# A helical minibinder against a PASTA domain-containing protein

The surface covered by the binder spanned a helical stretch, short strands and neighbouring loops, mixing exposed hydrophobic side chains with charged ones. The target was a PASTA domain-containing protein from Streptomycetaceae, possibly a single domain of it. All structures and binding outcomes here are computed predictions, with no affinity measurements behind them.

Target sequence: MDENEAQQVANTLRRLGIRGIVSPEDLDNPNGRWRVYDSADATTRRDITDEALTVIAGRSQQGGPARGFVVPQSR

Starting binder, 86 residues: DLEKILDEVMSEVDQRLDKISDEAKKGGLSKEELEERLEAVKEIMKKHYKIVKKADGPSAKRARRQFKVLQINIKNRMQDILEDFQ

A model of the two together, with the target as the first chain:
Amino acid sequence: MDENEAQQVANTLRRLGIRGIVSPEDLDNPNGRWRVYDSADATTRRDITDEALTVIAGRSQQGGPARGFVVPQSR
Amino acid sequence: DLEKILDEVMSEVDQRLDKISDEAKKGGLSKEELEERLEAVKEIMKKHYKIVKKADGPSAKRARRQFKVLQINIKNRMQDILEDFQ
């Protein structure tokens, strides 16, 4: 997943009420993989890219079950 | 020292954007007021970037990369606030 794809995923998540933070997987290699995280804090963040793609795929096909995706609340 | 600056920017900007978004959803802002508040956030970003830009060394280069990532995420959030306002 490149930078543009990660940004699109994060934008789609936001419209679903889910906060997604985009960042390079390796900050020293910004041309490498980009991922979507639940936090901007590199020490506590969790990579939620695969969960996000699953949620988006379910929405784009057909209205799936209203299963809550656990949204880390930003404070 | 550069990490502290990044933490301060993230915290202050998040607080301001949360407040702006909440007020906009309640219908308490005109479009002009919304844009003015978002401009204030942009000015905060510019102020802190000037400090990061002046720094030297390998930690400074990494901090500038982190700042760029922050700018991307902040820009996306501000754009979403504007789009939702309509």
């Amino acid at each position: 997943m490149d930078e543009n794809e990660a940004q699109q995923v994060a934008n789609t998540l936001r419209r679903l009420g889910i906060r997604g933070i985009v960042s390079p997987e390796d900050l020293d290699n910004p041309n490498g993989r980009w991922r979507v995280y639940d936090s901007a804090d590199a020490t506590t963040r969790r990579d939620i890219t695969d969960e996000a793609l699953t949620v988006i795929a379910g929405r784009s096909q057909q209205g799936g079950p209203a299963r809550g995706f656990v949204v880390p609340q930003s404070r | 020292d550069l990490e502290k600056i990044l933490d301060e920017v993230m915290s202050e900007v998040d607080q301001r954007l949360d407040k702006i978004s909440d007020e906009a959803k309640k219908g308490g802002l005109s479009k002009e007021e919304l844009e003015e508040r978002l401009e204030a956030v942009k000015e905060i970003m510019k102020k802190h970037y000037k400090i990061v830009k002046k720094a030297d060394g390998p930690s400074a280069k990494r901090a500038r990369r982190q700042f760029k990532v922050l700018q991307i995420n902040i820009k996306n959030r501000m754009q979403d606030i504007l789009e939702d306002f309509q």

The binder initially met the target mainly through helix 3, with some contacts from helix 1. Each round was compared with the parent sequence, meaning the best design up to that point. Mutations always refer to the binder.

## Helix 1 and the end of helix 3

In round 1, with p.Met10Ile, the binder was predicted to bind about as avidly as before. Met10, in helix 1, had rested against target Ala40, whereas the shorter, branched isoleucine found no lasting contact. That contact seemed dispensable, and the parent sequence stayed.

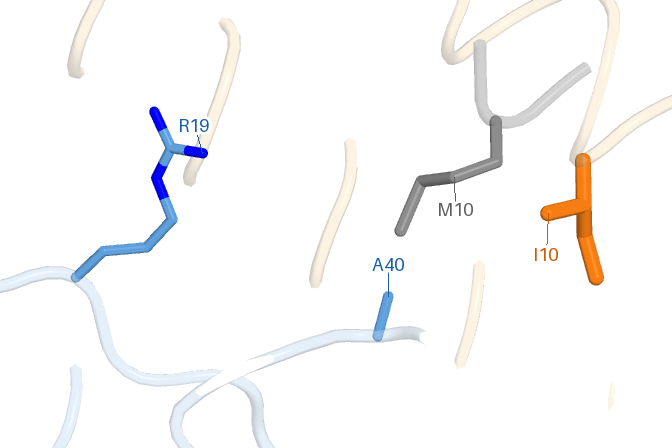
Binder p.Met10Ile near target Arg19 and Ala40, with the old side chain gray, the new one orange and target residues blue. In every panel, a dashed line is a polar contact in that particular model; some don't hold up in repeat predictions, and the text doesn't count them.

With p.Asp84Trp in round 2, the binder appeared in the model to bind about as tightly, and the mutation was not kept. Neither side chain, near the end of helix 3, steadily engaged the target. The pose shifted, bringing binder Arg65 against target Pro30, Lys68 into a salt bridge with target Glu3, and Ile72 against target Val22, without net benefit.

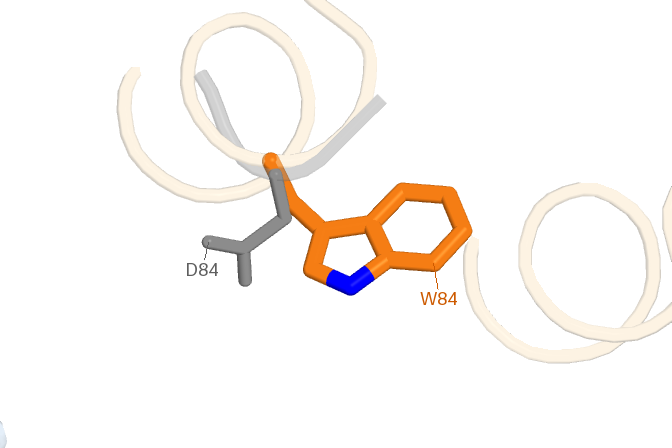
Binder p.Asp84Trp, with the old binder overlaid on the new pose and no target residue close enough to draw.

## Helix 3 along the target strand

The predicted affinity class for p.Asn73Ile, in round 3, was compromised. Binder Asn73 had lain against target Ile21 and hydrogen-bonded to the backbone of Val22. Isoleucine cannot make that side-chain bond, which may explain why the variant had no reliable pose. It was dropped.

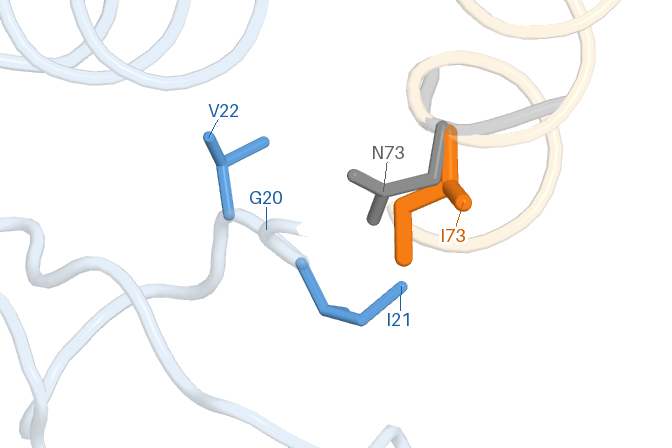
Binder p.Asn73Ile, overlaid on the earlier pose, beside target Gly20, Ile21 and Val22.

Round 4 combined p.Asp18Lys, p.Val69Tyr, p.Asn73Lys and p.Asn76Thr, and by prediction the binder may well have bound less avidly. In the parent sequence, which was retained, Asp18 had no steady contact, Val69 sat on target Ser23 and Pro24, and Asn76 only grazed target Gln7 and Asn11. The variant could not be placed with confidence. Losing the backbone bond from binder Asn73 or crowding position 69 were plausible causes, but neither was isolated.

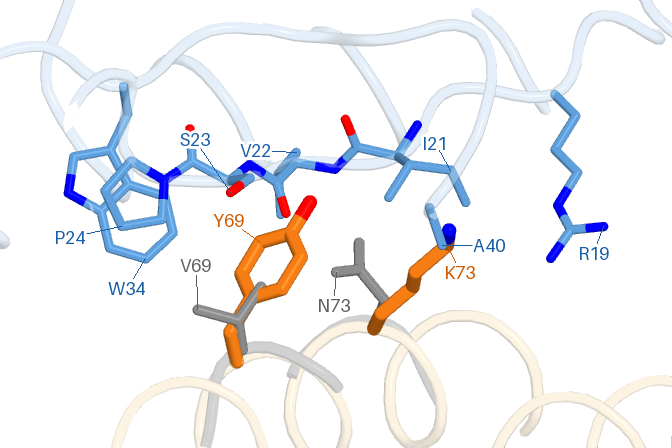
Binder p.Val69Tyr and p.Asn73Lys, overlaid on the earlier pose, near target Ile21, Val22, Ser23 and Pro24.

With p.Asn73Arg in round 5, the binder appeared to bind less tightly in the prediction. Its pose was uncertain, and it was discarded. Arginine can donate hydrogen bonds, so polarity alone seemed insufficient: reaching the backbone of target Val22 probably required the length and geometry of asparagine.

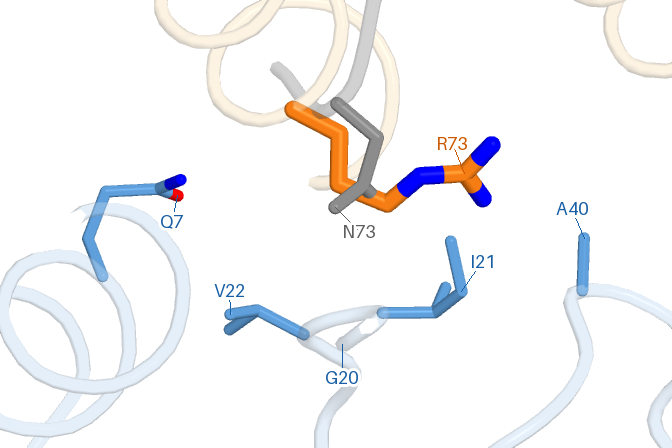
Binder p.Asn73Arg near target Gly20, Ile21 and Val22.

## The flanks of helix 3

For p.Asp84Glu, in round 6, the predicted affinity class was essentially unaltered, as was the parent sequence. The longer acid still had no steady partner. In a shifted pose, binder Arg65 met target Pro30, while Lys68 and Glu83 formed salt bridges with target Glu3 and Arg14, respectively. Binder Arg65 lost its bridge to target Asp28 and Ile72 left target Gln7, so the changes perhaps cancelled.

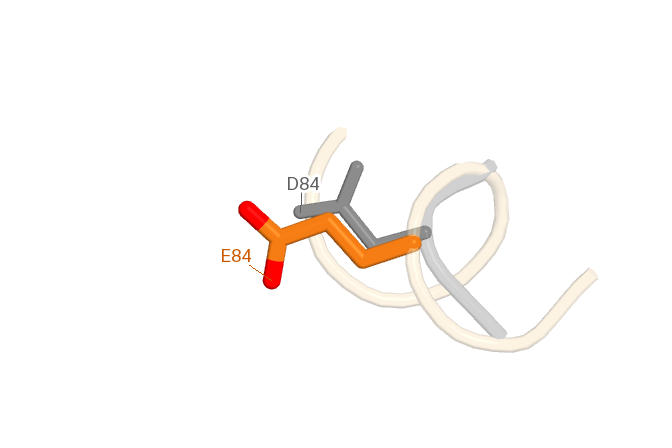
Binder p.Asp84Glu, with the old binder overlaid on the new pose and no target residue within drawing range.

With p.Ile72Val in round 7, the modelled binder may well have bound much as before. Valine preserved the contact with target Gln7, and binder Arg65 picked up target Pro30. A slightly smaller hydrophobic residue apparently sufficed but offered no advantage, so isoleucine stayed.

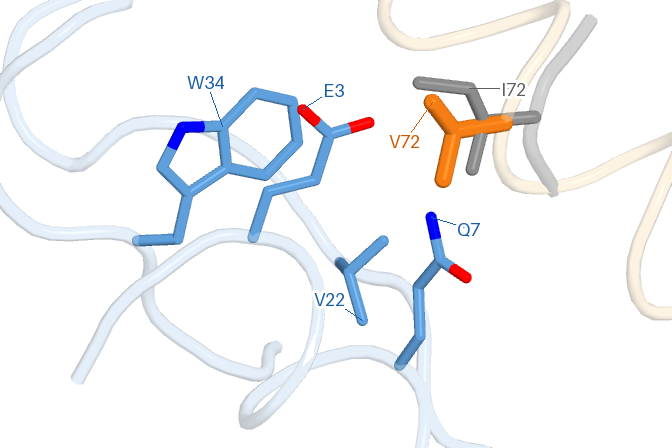
Binder p.Ile72Val among target Glu3, Gln7, Val22 and Trp34.

With p.Arg62Tyr in round 8, the binder appeared, as computed, to bind about as tightly. Arg62 had leaned on target Leu27 and formed a salt bridge with Asp28, which tyrosine cannot do. The variant lacked a trustworthy pose, so contacts could not explain the tie, and it was not adopted.

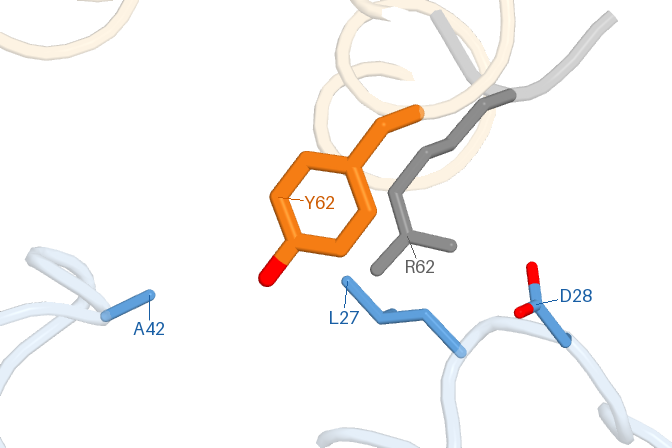
Binder p.Arg62Tyr near target Leu27, Asp28 and Ala42.

The predicted affinity class for p.Arg77Tyr, in round 9, was improved. Binder Arg77 had stood close to target Arg19, pairing like charges. Tyrosine removed that pairing and settled against target Arg14, while binder Arg65 gained contact with target Pro30. Relief of repulsion and an aromatic surface for the arginine probably both helped. This variant became the parent sequence.

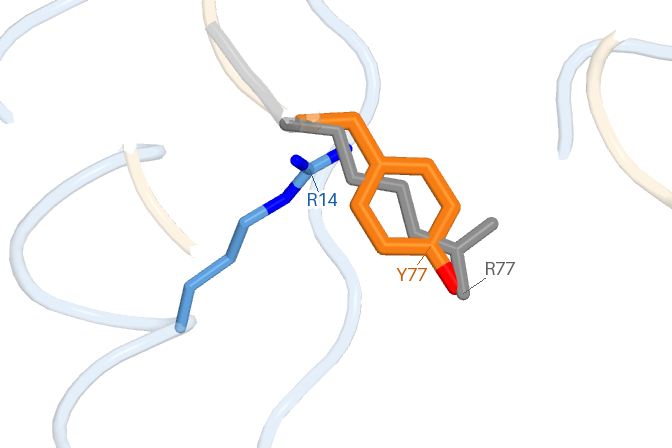
Binder p.Arg77Tyr beside target Arg14.

## The middle of helix 3 and the facing loops

With p.Ile72Lys in round 10, the binder may well have bound far less avidly, according to the prediction. In the current parent sequence, Ile72 nestled against target Glu3, Gln7 and Trp34; the lysine variant had no dependable pose and was dropped. Given the earlier tolerance of valine, the site seemed to prefer a compact hydrophobic group to a long, charged one, despite the nearby glutamate.

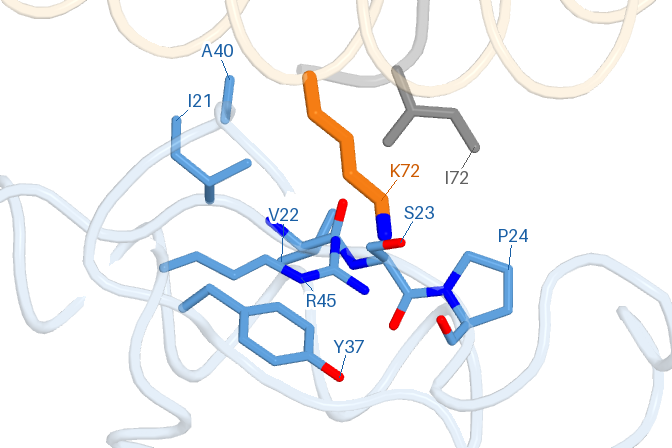
Binder p.Ile72Lys, overlaid on the earlier pose, near target Ile21, Val22, Ser23 and Pro24.

With p.Lys68Leu, p.Val69Ala, p.Asn73Asp and p.Asp80Phe together in round 11, the modelled binder appeared to bind less tightly, and none was kept. Binder Lys68 had only brushed target Glu3, but Val69 had covered target Ser23, Pro24 and Trp34, and Asp80 had formed a salt bridge with target Arg14. Aspartate at 73 also lacked the amide donor available for bonding to the backbone of target Val22. No reliable pose emerged, and the blame could not be divided.

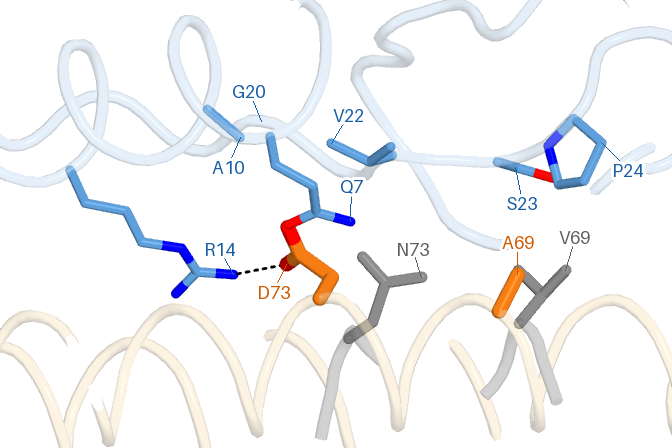
Binder p.Asn73Asp and p.Val69Ala near target Val22, Ser23 and Pro24.

For p.Gln66Met, in round 12, the predicted affinity class was greatly improved. Binder Gln66 had touched target Leu27; methionine kept that contact and reached Ala42, a flexible nonpolar chain plausibly suiting these hydrophobic loop residues better than an amide.

The pose also shifted. Binder Asp7 hydrogen-bonded to target Ser39, and binder Glu3 came against target Asp41 despite their like charges. Binder Arg62 lost its salt bridge to target Asp28, Arg65 left target Pro30, and Ile72 left target Gln7. The gain may therefore have reflected reseating as well as local packing. The variant became the parent sequence.

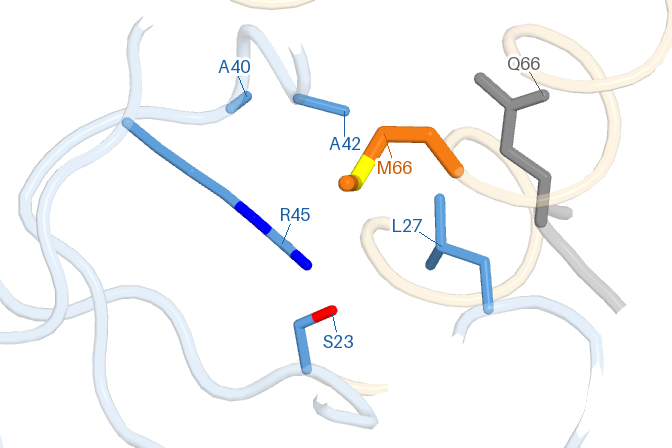
Binder p.Gln66Met near target Leu27, Ala40 and Ala42.

Round 13 brought p.Val9Leu, p.Lys26Ala, p.Leu70Tyr and p.Asn76Phe, with which the binder may well have bound more avidly, as modelled. Positions 9 and 26, in helix 1, had no steady target contact before or after. Binder Tyr70 kept the leucine's contact with target Ala40 and added Ile21. Asn76 had touched target Gln7 and hydrogen-bonded to Asn11; phenylalanine traded that bond for packing against target Glu3, Gln7, Val22 and Trp34.

The pose moved again, placing binder Arg62 and Met66 against target Asp41, the arginine in a salt bridge. Binder Glu3 stopped packing on that aspartate, and binder Asp7 lost hydrogen bonds to target Ser39 and the Ala40 backbone. Broader aromatic packing was a plausible explanation, though no mutation could be credited alone. All four entered the parent sequence.

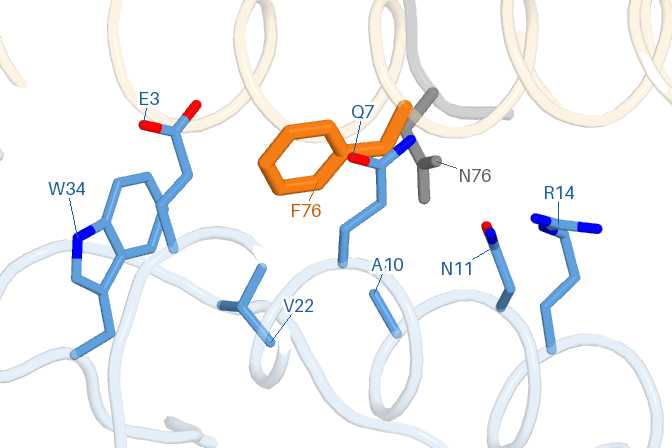
Binder p.Asn76Phe among target Glu3, Gln7, Val22 and Trp34.

With p.Arg65Ala, p.Val69Leu, p.Phe76Ile and p.Tyr77Met in round 14, the binder appeared in the prediction to bind far less tightly, and the set was discarded. Binder Arg65 had touched target Leu27 and paired with Asp28, while Val69 had fitted among target Ile21, Ser23, Leu27 and Ala40. The set removed that salt bridge, enlarged the valine, and took away the rings lying against target Trp34 and Arg14. The pose became uncertain, and any of these changes could have contributed.

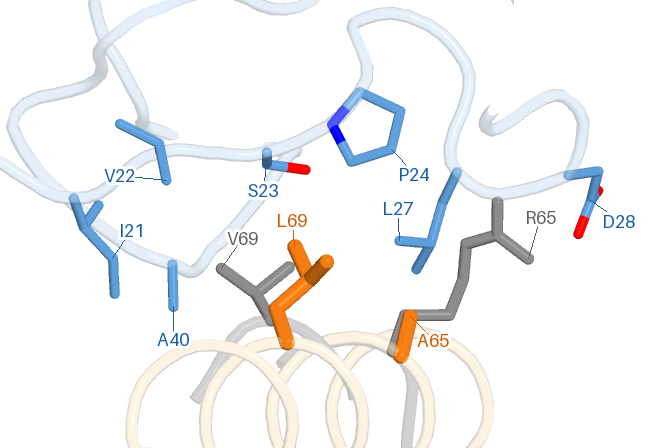
Binder p.Val69Leu and p.Arg65Ala, overlaid on the earlier pose, near target Ser23, Leu27 and Asp28.

## The rim of the interface

The predicted affinity class for p.Lys68Arg, in round 15, was about the same. Binder Lys68 had rested on target Leu27; arginine instead hydrogen-bonded to its backbone and formed a salt bridge with Asp28. Exposed polar contacts compete with water, which may explain the lack of gain. Lysine stayed.

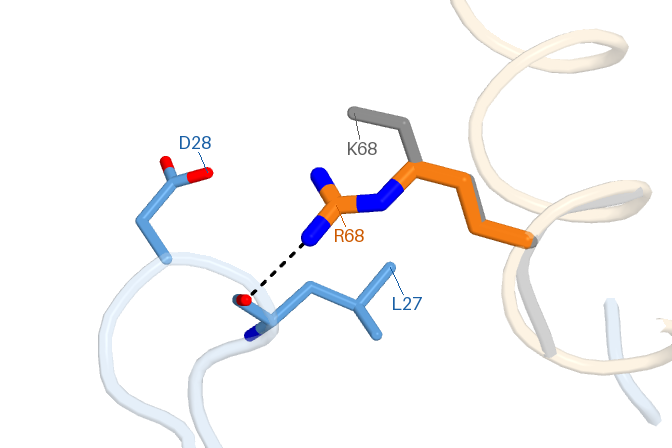
Binder p.Lys68Arg beside target Leu27 and Asp28.

With p.Gln79Asn in round 16, the computed binder may well have bound much as before. Binder Gln79 had hydrogen-bonded to target Gln7, which the shorter amide scarcely reached. The bond seemed to contribute little, and the parent sequence stood.

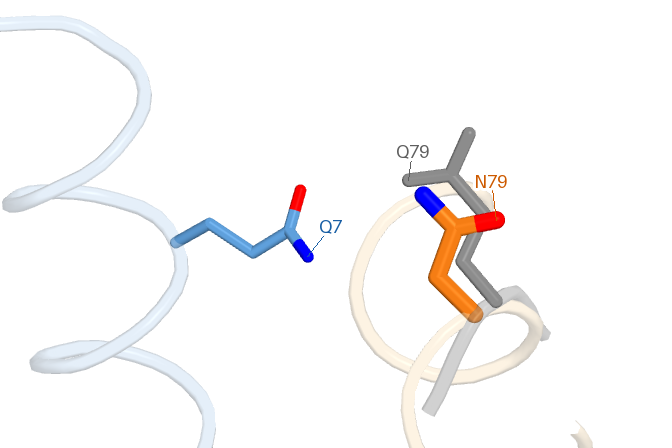
Binder p.Gln79Asn beside target Gln7.

With p.Gln79Leu in round 17, the binder appeared to bind about as tightly in the model. Leucine also gave up the hydrogen bond and only skimmed target Gln7, suggesting that the position had little to gain from hydrophobic packing either. It was not carried forward.

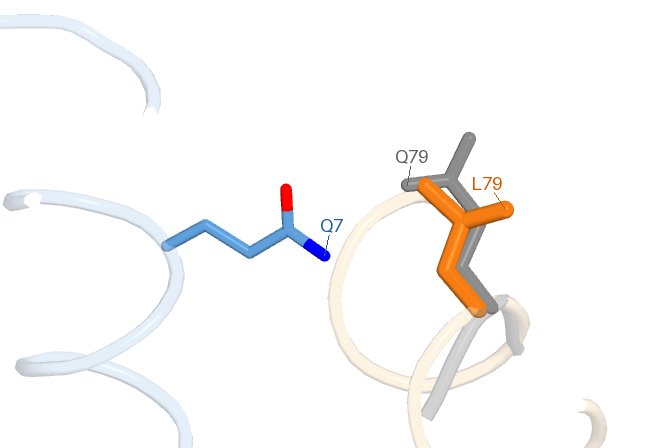
Binder p.Gln79Leu beside target Gln7.

For p.Lys68Ser, in round 18, the predicted affinity class was effectively unaltered. Serine lost the charge and most of the contact with target Leu27. Taken with the arginine result, this suggested a permissive position, and lysine again remained.

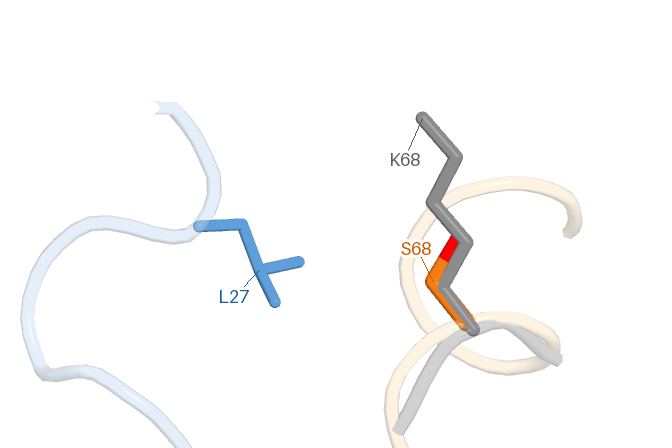
Binder p.Lys68Ser beside target Leu27.

Round 19 combined p.Arg16Met, p.Arg62Pro, p.Tyr70Ile and p.Ile74Val, and the binder was predicted to bind about as avidly. Positions 16 and 74 had no steady target contact in either form. Pro62 gave up the packing and salt bridge with target Asp41, and Ile70 lost target Ile21 and only grazed Ala40. Binder Lys68 left target Leu27, while Met10 gained target Ile21, perhaps compensating in part. The parent sequence was retained.

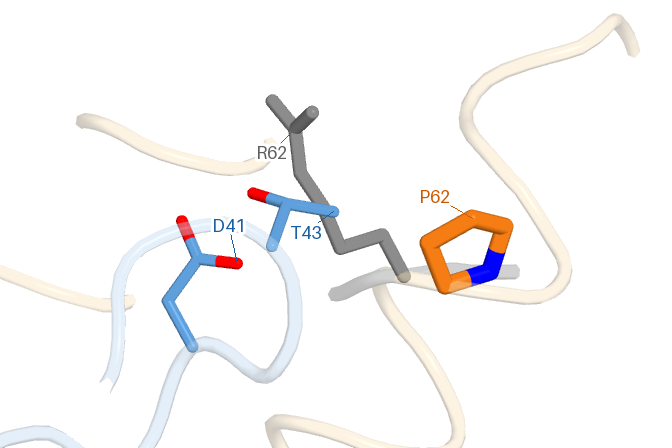
Binder p.Arg62Pro near target Asp41 and Thr43.

## What the target asked of a binder

The best design was the one from round 13, carrying p.Val9Leu, p.Lys26Ala, p.Gln66Met, p.Leu70Tyr, p.Asn76Phe and p.Arg77Tyr. It was predicted to bind far more strongly than the starting binder, with a confidently modelled interface.

Final binder: DLEKILDELMSEVDQRLDKISDEAKAGGLSKEELEERLEAVKEIMKKHYKIVKKADGPSAKRARRMFKVYQINIKFYMQDILEDFQ

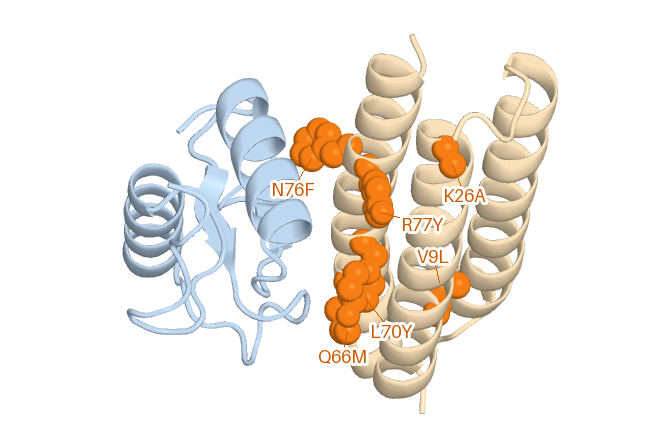
The final complex, with the target pale blue, the binder pale orange and side chains differing from the start as orange spheres.

The predictions favored an interface carried by helix 3, with hydrophobic packing around binder Asn73 and its bond to the backbone of target Val22. The clearest individual gains came from methionine at 66, finally against target Ala40 and Asp41, and tyrosine at 77, against target Arg14. Position 72 suited a compact hydrophobic residue beside target Trp34. Binder Val69 over the strand, Phe76 against target Val22 and Trp34, and Arg65 paired with target Asp28 looked worth keeping, although they were changed only in combinations.

Binder Asp80 and Asp84 ended in salt bridges with the basic patch at target Arg14 and Arg15, but their individual value in that pose went untested. Positions 68 and 79 were tolerant, and 62 and 70 accepted changes as part of a set. The predictions argued against replacing binder Asn73, putting lysine at 72, or leaving a positive charge at 77 near target Arg19.